# Side-chain changes at a nanobody's interface with an HPt domain

The starting design was a 119-residue nanobody (VHH), set against a largely helical face of an HPt domain-containing protein from Saccharospirillum.

Target: MTADQPDQHLDDAALTDLRDLLEDDFSDLIETFLGDARERYTELVALNQHPEPDAQTVRGTAHSFKGSCLNVGVTRLAQLCRRLEEMANADQLDSVDSLLADIGTELTEVERLLRSQYL

Starting nanobody: QVQLVESGGGLVQAGGSLRLSCAASGSIEDFLIAGWYRQAPGKQRELVAAIVGAGFTKYADSVKGRFTISRDNAKNTVYLQMNSLKPGDTAVYYCNLKQFDGLELLEYWGQGTQVTVSS

Modelled complex:
């Protein structure tokens, strides 16, 4: 957990509500989220390796990633995705390497926490 | 603030179909969790169906295969398509929406719409 991140990685109240709502299906939701998140992160990294990244595609992927995070209460990762979406909207993709590294680090921590605390 | 108005209830013969709508006022983002609950007189309110984001759904066993929850973000509306209705489906149906605003889970309930299934 870094000093530049939101107060918490996960919204425990939201995740507890989802677990109570979904019962036996909750683990499937979390596994689907983690699989989708890794796929989107891999896509973002590949897009950023292109000499001229497609800003509209980066924006769309970041937007979708943010939405998935908010649906399960993954709040810090959602905020990082929002920042990427904003930079893509502003066509400022020259300087996103550090942000993509932060997203990757946060995704790794989120997976660790979800598996240890909710799976 | 979000207000929810259910519609589409009424009297229908067993084997018939109804579609319930839950129209939300105000701005709703793509990270909305929606559910339909029902309550018969003298009974506890029970979950009928839920949808998380755009795709993950859960159904009560008693309605699985007969009911379909869906959402139309352009209309800020959540639907419950009810097919092959049975007298046991008679209840007041309530729409519930949960929204994460980045800090807390906000929960909204509609006023309810009566569904009556005659034999």
């Amino acid at each position: 957990m870094t000093a530049d991140q939101p107060d918490q990685h996960l919204d425990d109240a939201a995740l507890t509500d989802l677990r109570d709502l979904l019962e036996d299906d909750f683990s499937d939701l979390i596994e689907t989220f983690l699989g989708d998140a890794r796929e989107r992160y891999t896509e973002l990294v590949a897009l950023n390796q292109h000499p001229e990244p497609d800003a509209q595609t980066v924006r769309g992927t970041a937007h979708s990633f943010k939405g998935s995070c908010l649906n399960v209460g993954v709040t810090r990762l959602a905020q990082l995705c929002r920042r990427l979406e904003e930079m893509a909207n502003a066509d400022q993709l020259d300087s996103v390497d550090s942000l993509l590294a932060d997203i990757g680090t946060e995704l790794t921590e989120v997976e660790r926490l979800l598996r240890s605390q909710y799976l | 603030q979000v207000q929810l108005v259910e519609s589409g209830g009424g009297l229908v013969q067993a084997g018939g179909s109804l579609r319930l709508s839950c129209a939300a006022s105000g701005s709703i983002e793509d990270f909305l969790i929606a559910g339909w609950y029902r309550q018969a007189p003298g009974k506890q309110r029970e979950l009928v169906a839920a949808i998380v984001g755009a795709g993950f759904t859960k159904y009560a066993d008693s309605v699985k295969g007969r009911f379909t929850i869906s959402r139309d973000n352009a209309k800020n509306t959540v639907y419950l398509q009810m097919n092959s209705l049975k007298p046991g489906d008679t209840a007041v149906y309530y729409c519930n929406l949960k929204q994460f605003d980045g800090l807390e889970l906000l929960e909204y309930w509609g006023q309810g719409t009566q569904v009556t299934v005659s034999s």

Numbering is sequential along each chain, rather than by an antibody scheme, and residues belong to the nanobody unless assigned to the target. All structures and binding outcomes here were predicted by modelling, not measured.

Ile33 in CDR1, framework Leu47, and Val52 and Phe56 in CDR2 covered a patch formed by target Leu18, Leu21, Leu22 and Leu29. Lys58 and Lys98 paired with nearby acidic groups, while Phe100 and Leu105 in CDR3 lay against target Ala14 and Asp17. Each variant was compared with its parent, the best design up to that point.

## 1. Phe56Tyr

Phe56 rested against target Leu22, Asp25, Asp28 and Leu29. Tyrosine was predicted to destabilize the complex severely, and no reliable binding pose emerged. The added hydroxyl may have been hard to accommodate in the ring's original position.

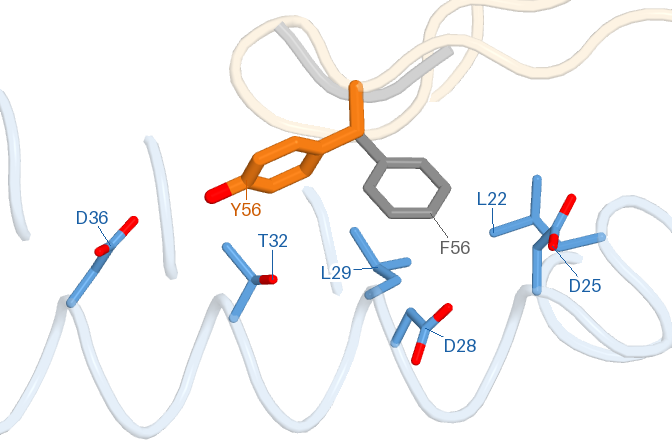
Phe56Tyr overlaid on the parent's pose near target Leu22, Asp25, Asp28 and Leu29, with the old side chain gray, the new one orange and target residues blue. Here and below, any dashes link polar atoms that lie close in one sampled model; only those that persist from model to model count as bonds in the text.

## 2. Lys98Ser

Lys98 in CDR3 formed a salt bridge with target Asp17. With serine, predicted affinity decreased sharply and the model could not place the nanobody with confidence. Serine removes both charge and length, so this did not show that the salt bridge itself was required.

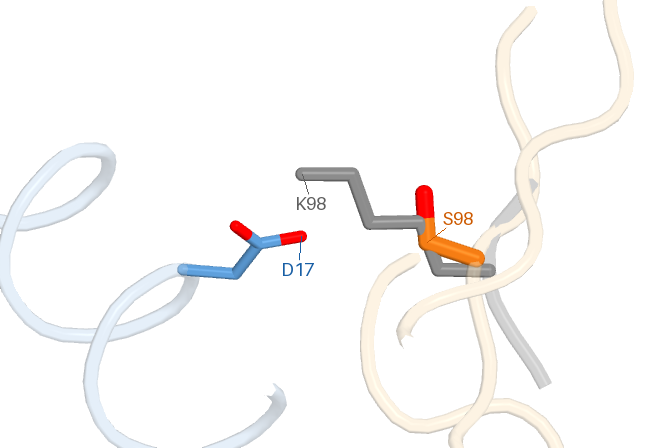
Lys98Ser overlaid on the parent's pose beside target Asp17.

## 3. Ile33Leu and Leu105Arg

Ile33 touched target Leu18 and Leu21, and Leu105 leaned on target Asp17. The pair came out level in the prediction. Leu33 kept only target Leu21, while Arg105 met target Ala13 and formed a salt bridge with Asp17. A gain may have offset a loss, or neither may have mattered much.

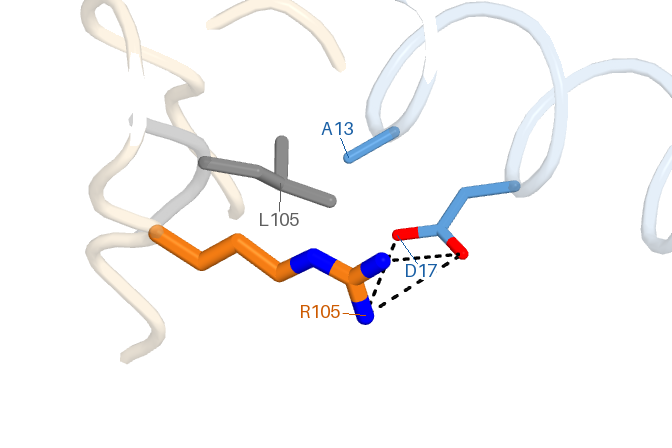
Leu105Arg with target Ala13 and Asp17.

## 4. Lys58Arg

Lys58 in CDR2 lay against target Leu22, hydrogen-bonded to its backbone, and formed salt bridges with target Glu23 and Asp25. Arginine came out far behind in the prediction, with no dependable pose. Since the charge was preserved, lysine's smaller tip probably suited the site better.

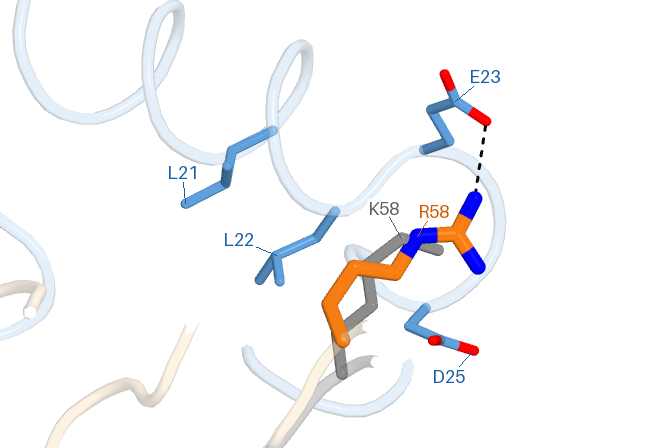
Lys58Arg with target Leu21, Leu22, Glu23 and Asp25.

## 5. Phe56Leu and Leu105Met

Phe56 covered the edge of the leucine patch, and Leu105 touched target Asp17. Together the changes were predicted to destabilize the complex greatly. The pose was uncertain, leaving no contacts to show which was responsible.

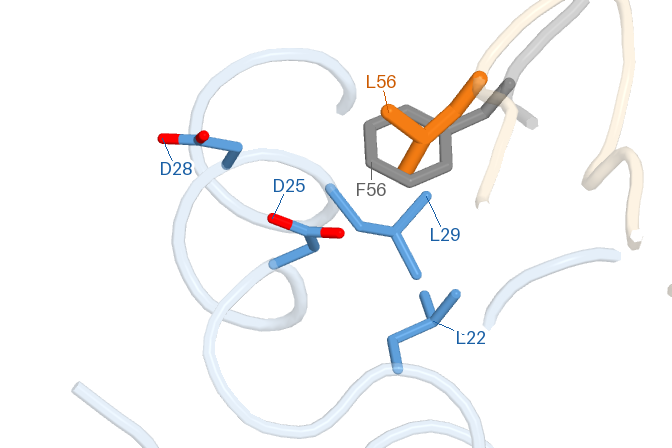
Phe56Leu with target Leu22, Asp25, Asp28 and Leu29.

## 6. Leu32Asn and Leu105His

Leu32 in CDR1 only grazed target Asn71, while Leu105 sat on target Asp17. Predicted affinity increased substantially, and this variant became the parent.

Asn32 hydrogen-bonded to target Asn71 and the backbone of Leu70. His105 lay against target Ala13 and Ala14, hydrogen-bonding to Asp11 and the Ala14 backbone. Phe100 also reached target Leu18. The new polar contacts may have helped seat both loops, though neither change was tested alone.

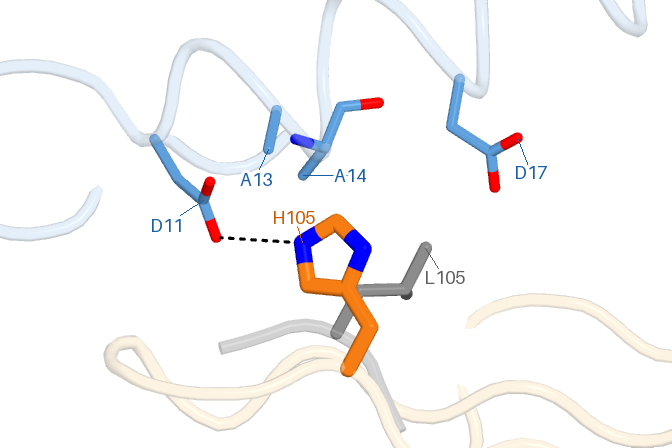
Leu105His with target Asp11, Ala13, Ala14 and Asp17.

## 7. Phe56Leu

Phe56 still spanned target Leu22, Asp25, Asp28 and Leu29. Leucine came out behind in the prediction. It kept the target's leucines but lost the aspartates, suggesting that the broad ring covered this surface better than a smaller hydrophobic group.

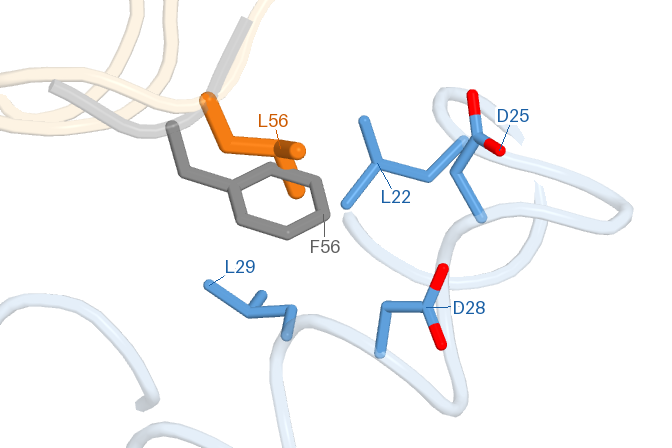
Phe56Leu with target Leu22, Asp25, Asp28 and Leu29.

## 8. Gly53Phe and Phe100Asp

Gly53 in CDR2 brushed target Asn71, and Phe100 contacted target Ala14 and Leu18. Predicted affinity decreased steeply.

Phe53 reached target Leu18, Leu29, Asn71 and Val72, but Asp100 kept only Ala14. Lys58 lost target Leu22, and Asn32 traded its bond with the target Asn71 side chain for one with the backbone. Crowding at 53 or a carboxylate on a greasy surface could each explain the loss.

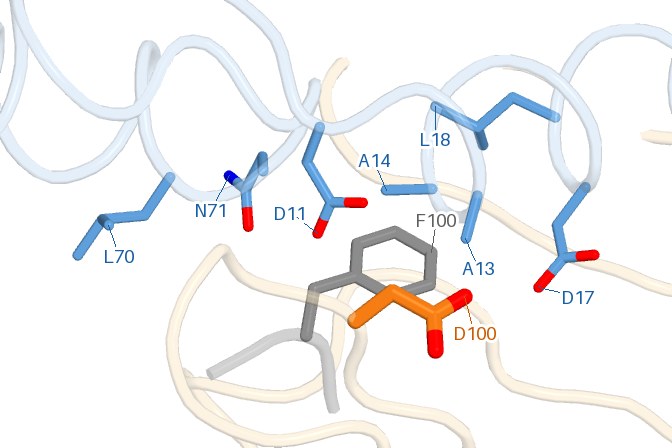
Phe100Asp with target Asp11, Ala14, Asp17 and Leu18.

## 9. Val52Thr

Val52 nestled among target Leu18, Leu22 and Leu29. Threonine was predicted to stabilize the complex and was carried forward.

The similarly shaped Thr52 kept the same neighbours. In CDR1, the backbones of Glu29 and Phe31 gained hydrogen bonds to target Asn71, and Asp30 met target Leu70. Asn32 lost its bond to the target Asn71 side chain, Lys58 its bond to the target Leu22 backbone, and Leu47 its contact with target Leu21. The benefit may have come from this reseating, as the local contacts did not explain it.

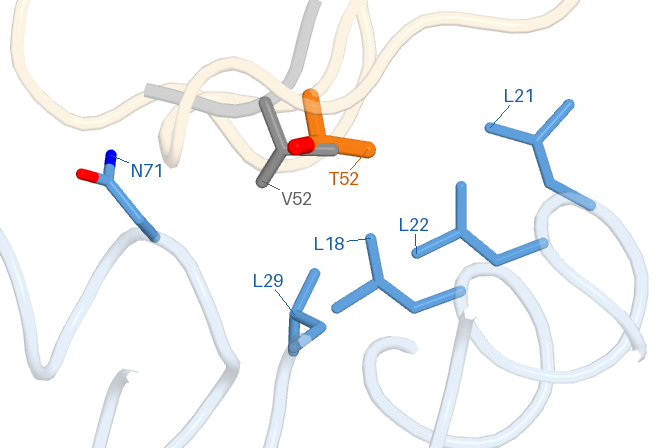
Val52Thr with target Leu18, Leu21, Leu22, Leu29 and Asn71.

## 10. Asp30Asn, Asn32Leu and His105Leu

Asp30 touched target Leu70, Asn32 bonded to the backbone of target Leu70 and Asn71, and His105 lay on target Ala13 and Ala14. The variant came out ahead in the prediction and became the parent, restoring both original leucines.

Asn30 shifted to target Gly67, Leu32 fitted against target Ala14, Leu18 and Val72, and Leu105 retained target Ala14. Gly53 gained a backbone hydrogen bond to target Asn71 as Glu29 lost its own. Glu29 also met target His63, and Phe100 reached target Asp11. Leu32 had originally made little contact, so its value probably depended on how the surrounding loops sat.

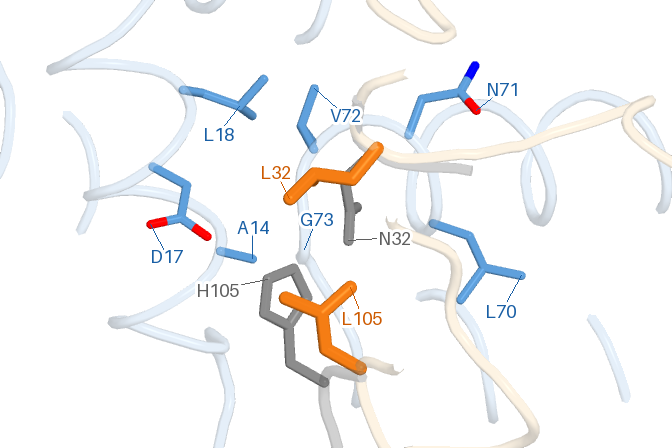
Asn32Leu and His105Leu with target Ala14, Leu18, Asn71 and Val72.

## 11. Lys98Arg

Lys98 remained paired with target Asp17. Arginine left predicted affinity about unchanged. It kept the salt bridge, suggesting more room here than at position 58.

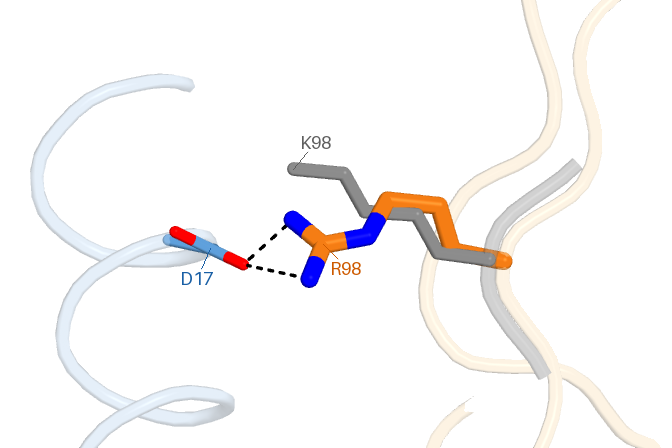
Lys98Arg with target Asp17.

## 12. Leu32Val, Ala54Ser and Thr57Tyr

Leu32 contacted target Ala14, Leu18 and Val72. In CDR2, Ala54 skimmed target Leu29 and Asn71, and Thr57 skimmed target Leu22. The prediction was essentially a tie. Val32 lost target Val72 but kept the rest, while Ser54 and Tyr57 stayed peripheral, which probably limited their influence.

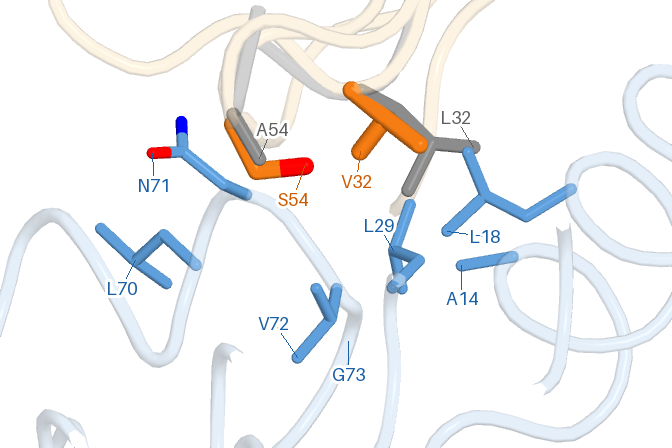
Leu32Val and Ala54Ser with target Ala14, Leu18, Leu29, Asn71 and Val72.

## 13. Leu32Tyr, Gly53Pro and Leu103Phe

Leu32 sat on its hydrophobic patch, Gly53 bonded to target Asn71, and Leu103 in CDR3 touched target Pro6, Thr75 and Gln79. The set was predicted to destabilize the complex.

Tyr32 gained a hydrogen bond to target Asp17, and Phe103 extended to target Leu70, Ala78 and Arg82. However, Pro53, which has no backbone NH, lost the bond to target Asn71, and Thr52 lost target Leu18. Disturbing the centre may have outweighed the added contacts.

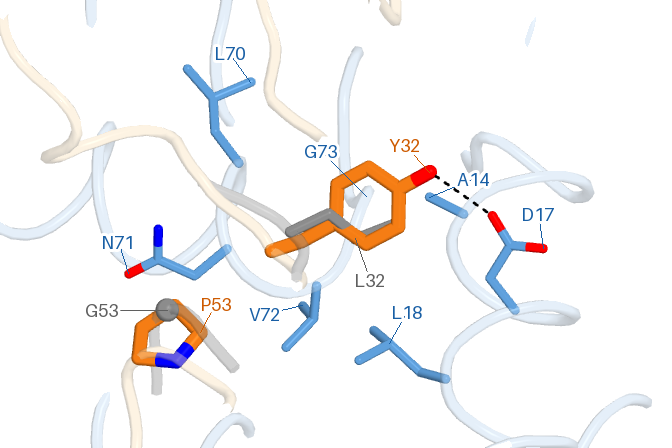
Leu32Tyr and Gly53Pro with target Asp17, Leu18, Asn71 and Val72.

## 14. Leu103Glu

Leu103 lay against target Pro6, Thr75 and Gln79. Glutamate came out even in the prediction. It retained only target Pro6, so the other contacts apparently contributed little.

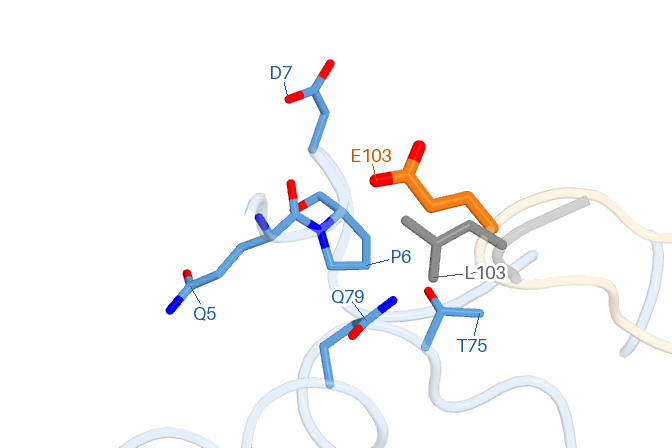
Leu103Glu with target Pro6, Thr75 and Gln79.

## 15. Leu105Met

Leu105 touched target Ala14. With methionine, predicted affinity held steady. The same contact persisted, consistent with a permissive position at the rim.

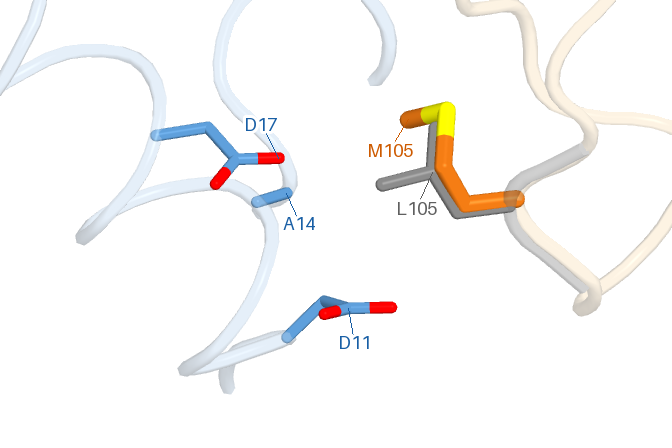
Leu105Met with target Asp11, Ala14 and Asp17.

## 16. Lys98Glu, Leu103Asp and Leu106Glu

Lys98 paired with target Asp17, Leu103 touched target Pro6, Thr75 and Gln79, and Leu106 had no consistent partner. The predicted stability of the complex scarcely changed.

Glu98 sat near the like-charged target Asp17, Asp103 kept only target Pro6, and Glu106 remained unengaged. The salt bridge therefore seemed dispensable in this parent. Serine's earlier effect may have reflected its short length or the different parent; the contacts did not settle this.

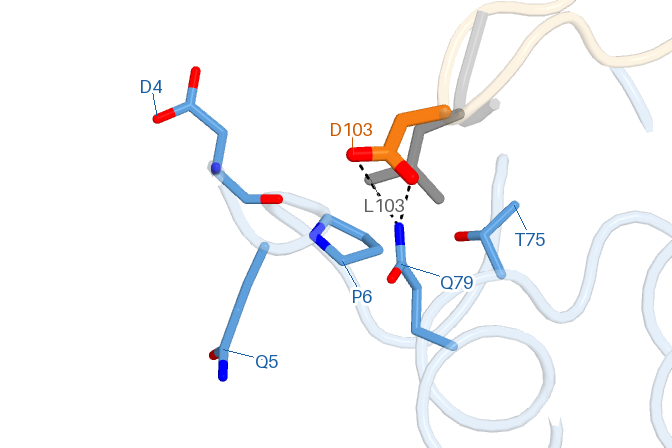
Leu103Asp with target Pro6, Thr75 and Gln79.

## 17. Asn30His, Leu32Asn and Thr52Lys

Asn30 touched target Gly67, Leu32 contacted target Ala14, Leu18 and Val72, and Thr52 sat among the target's leucines. Predicted affinity decreased drastically, and no credible pose was found. A long, charged lysine in the leucine patch was a plausible cause, though it was not isolated.

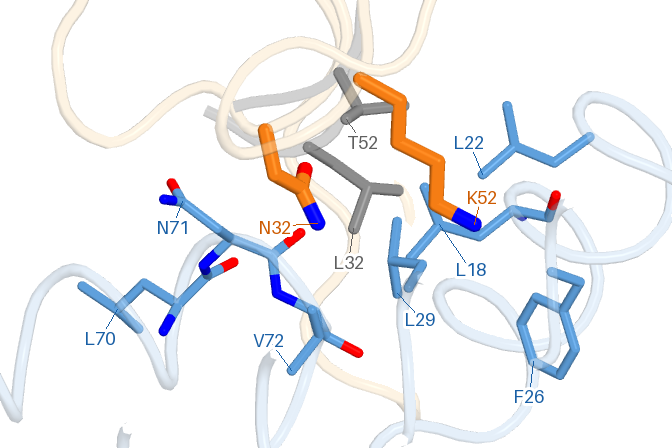
Thr52Lys and Leu32Asn overlaid on the parent's pose near target Leu18, Leu22, Leu29 and Val72.

## 18. Phe31Val, Thr52Asn and Leu103Ile

Phe31 bonded through its backbone to target Asn71, Thr52 contacted target Leu18, Leu22 and Leu29, and Leu103 touched target Pro6, Thr75 and Gln79. The variant came out far behind in the prediction.

Val31 lost the hydrogen bond, Asn52 lost target Leu22, and Ile103 merely brushed target Asp11. Glu29, Asn30 and Phe100 also shed contacts. Since position 103 had tolerated other changes, 31 and 52 were the likelier causes.

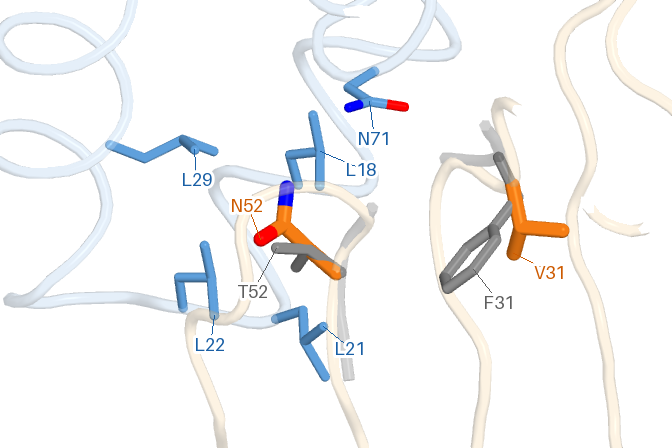
Thr52Asn and Phe31Val with target Leu18, Leu22, Leu29 and Asn71.

## What the predictions favor

Variant 10 was the best design, with a confidently modelled interface and much higher predicted affinity than the start. Only Asp30Asn and Val52Thr distinguished it from the original.

Final nanobody: QVQLVESGGGLVQAGGSLRLSCAASGSIENFLIAGWYRQAPGKQRELVAAITGAGFTKYADSVKGRFTISRDNAKNTVYLQMNSLKPGDTAVYYCNLKQFDGLELLEYWGQGTQVTVSS

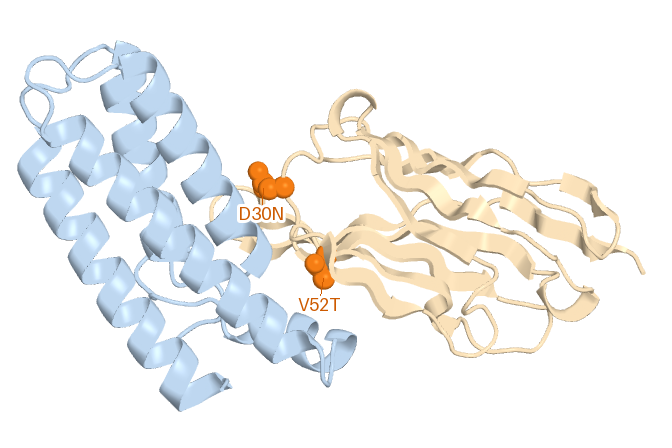
The final complex, with the target pale blue, the nanobody pale orange and side chains differing from the start as orange spheres.

The predictions favor closely fitted cover for target Leu18, Leu21, Leu22 and Leu29: a compact, branched threonine at 52, phenylalanine at 56 and aliphatic residues at 32 and 33. Beside that patch, they favor lysine at 58, facing target Glu23. The best design also held target Asn71 through the backbones of Phe31 and Gly53, placed a neutral Asn30 against target Gly67, and spread Phe100 from target Ala14 to Leu70 and Thr75.

Positions 103 and 105 accepted varied side chains, and 98 accepted arginine or, alongside other changes, glutamate. The clearest changes to avoid are tyrosine or leucine at 56, arginine at 58 and, at least in the starting design, serine at 98. Lysine or asparagine at 52, phenylalanine or proline at 53, valine at 31 and aspartate at 100 also look unfavorable, although each was seen only in combination.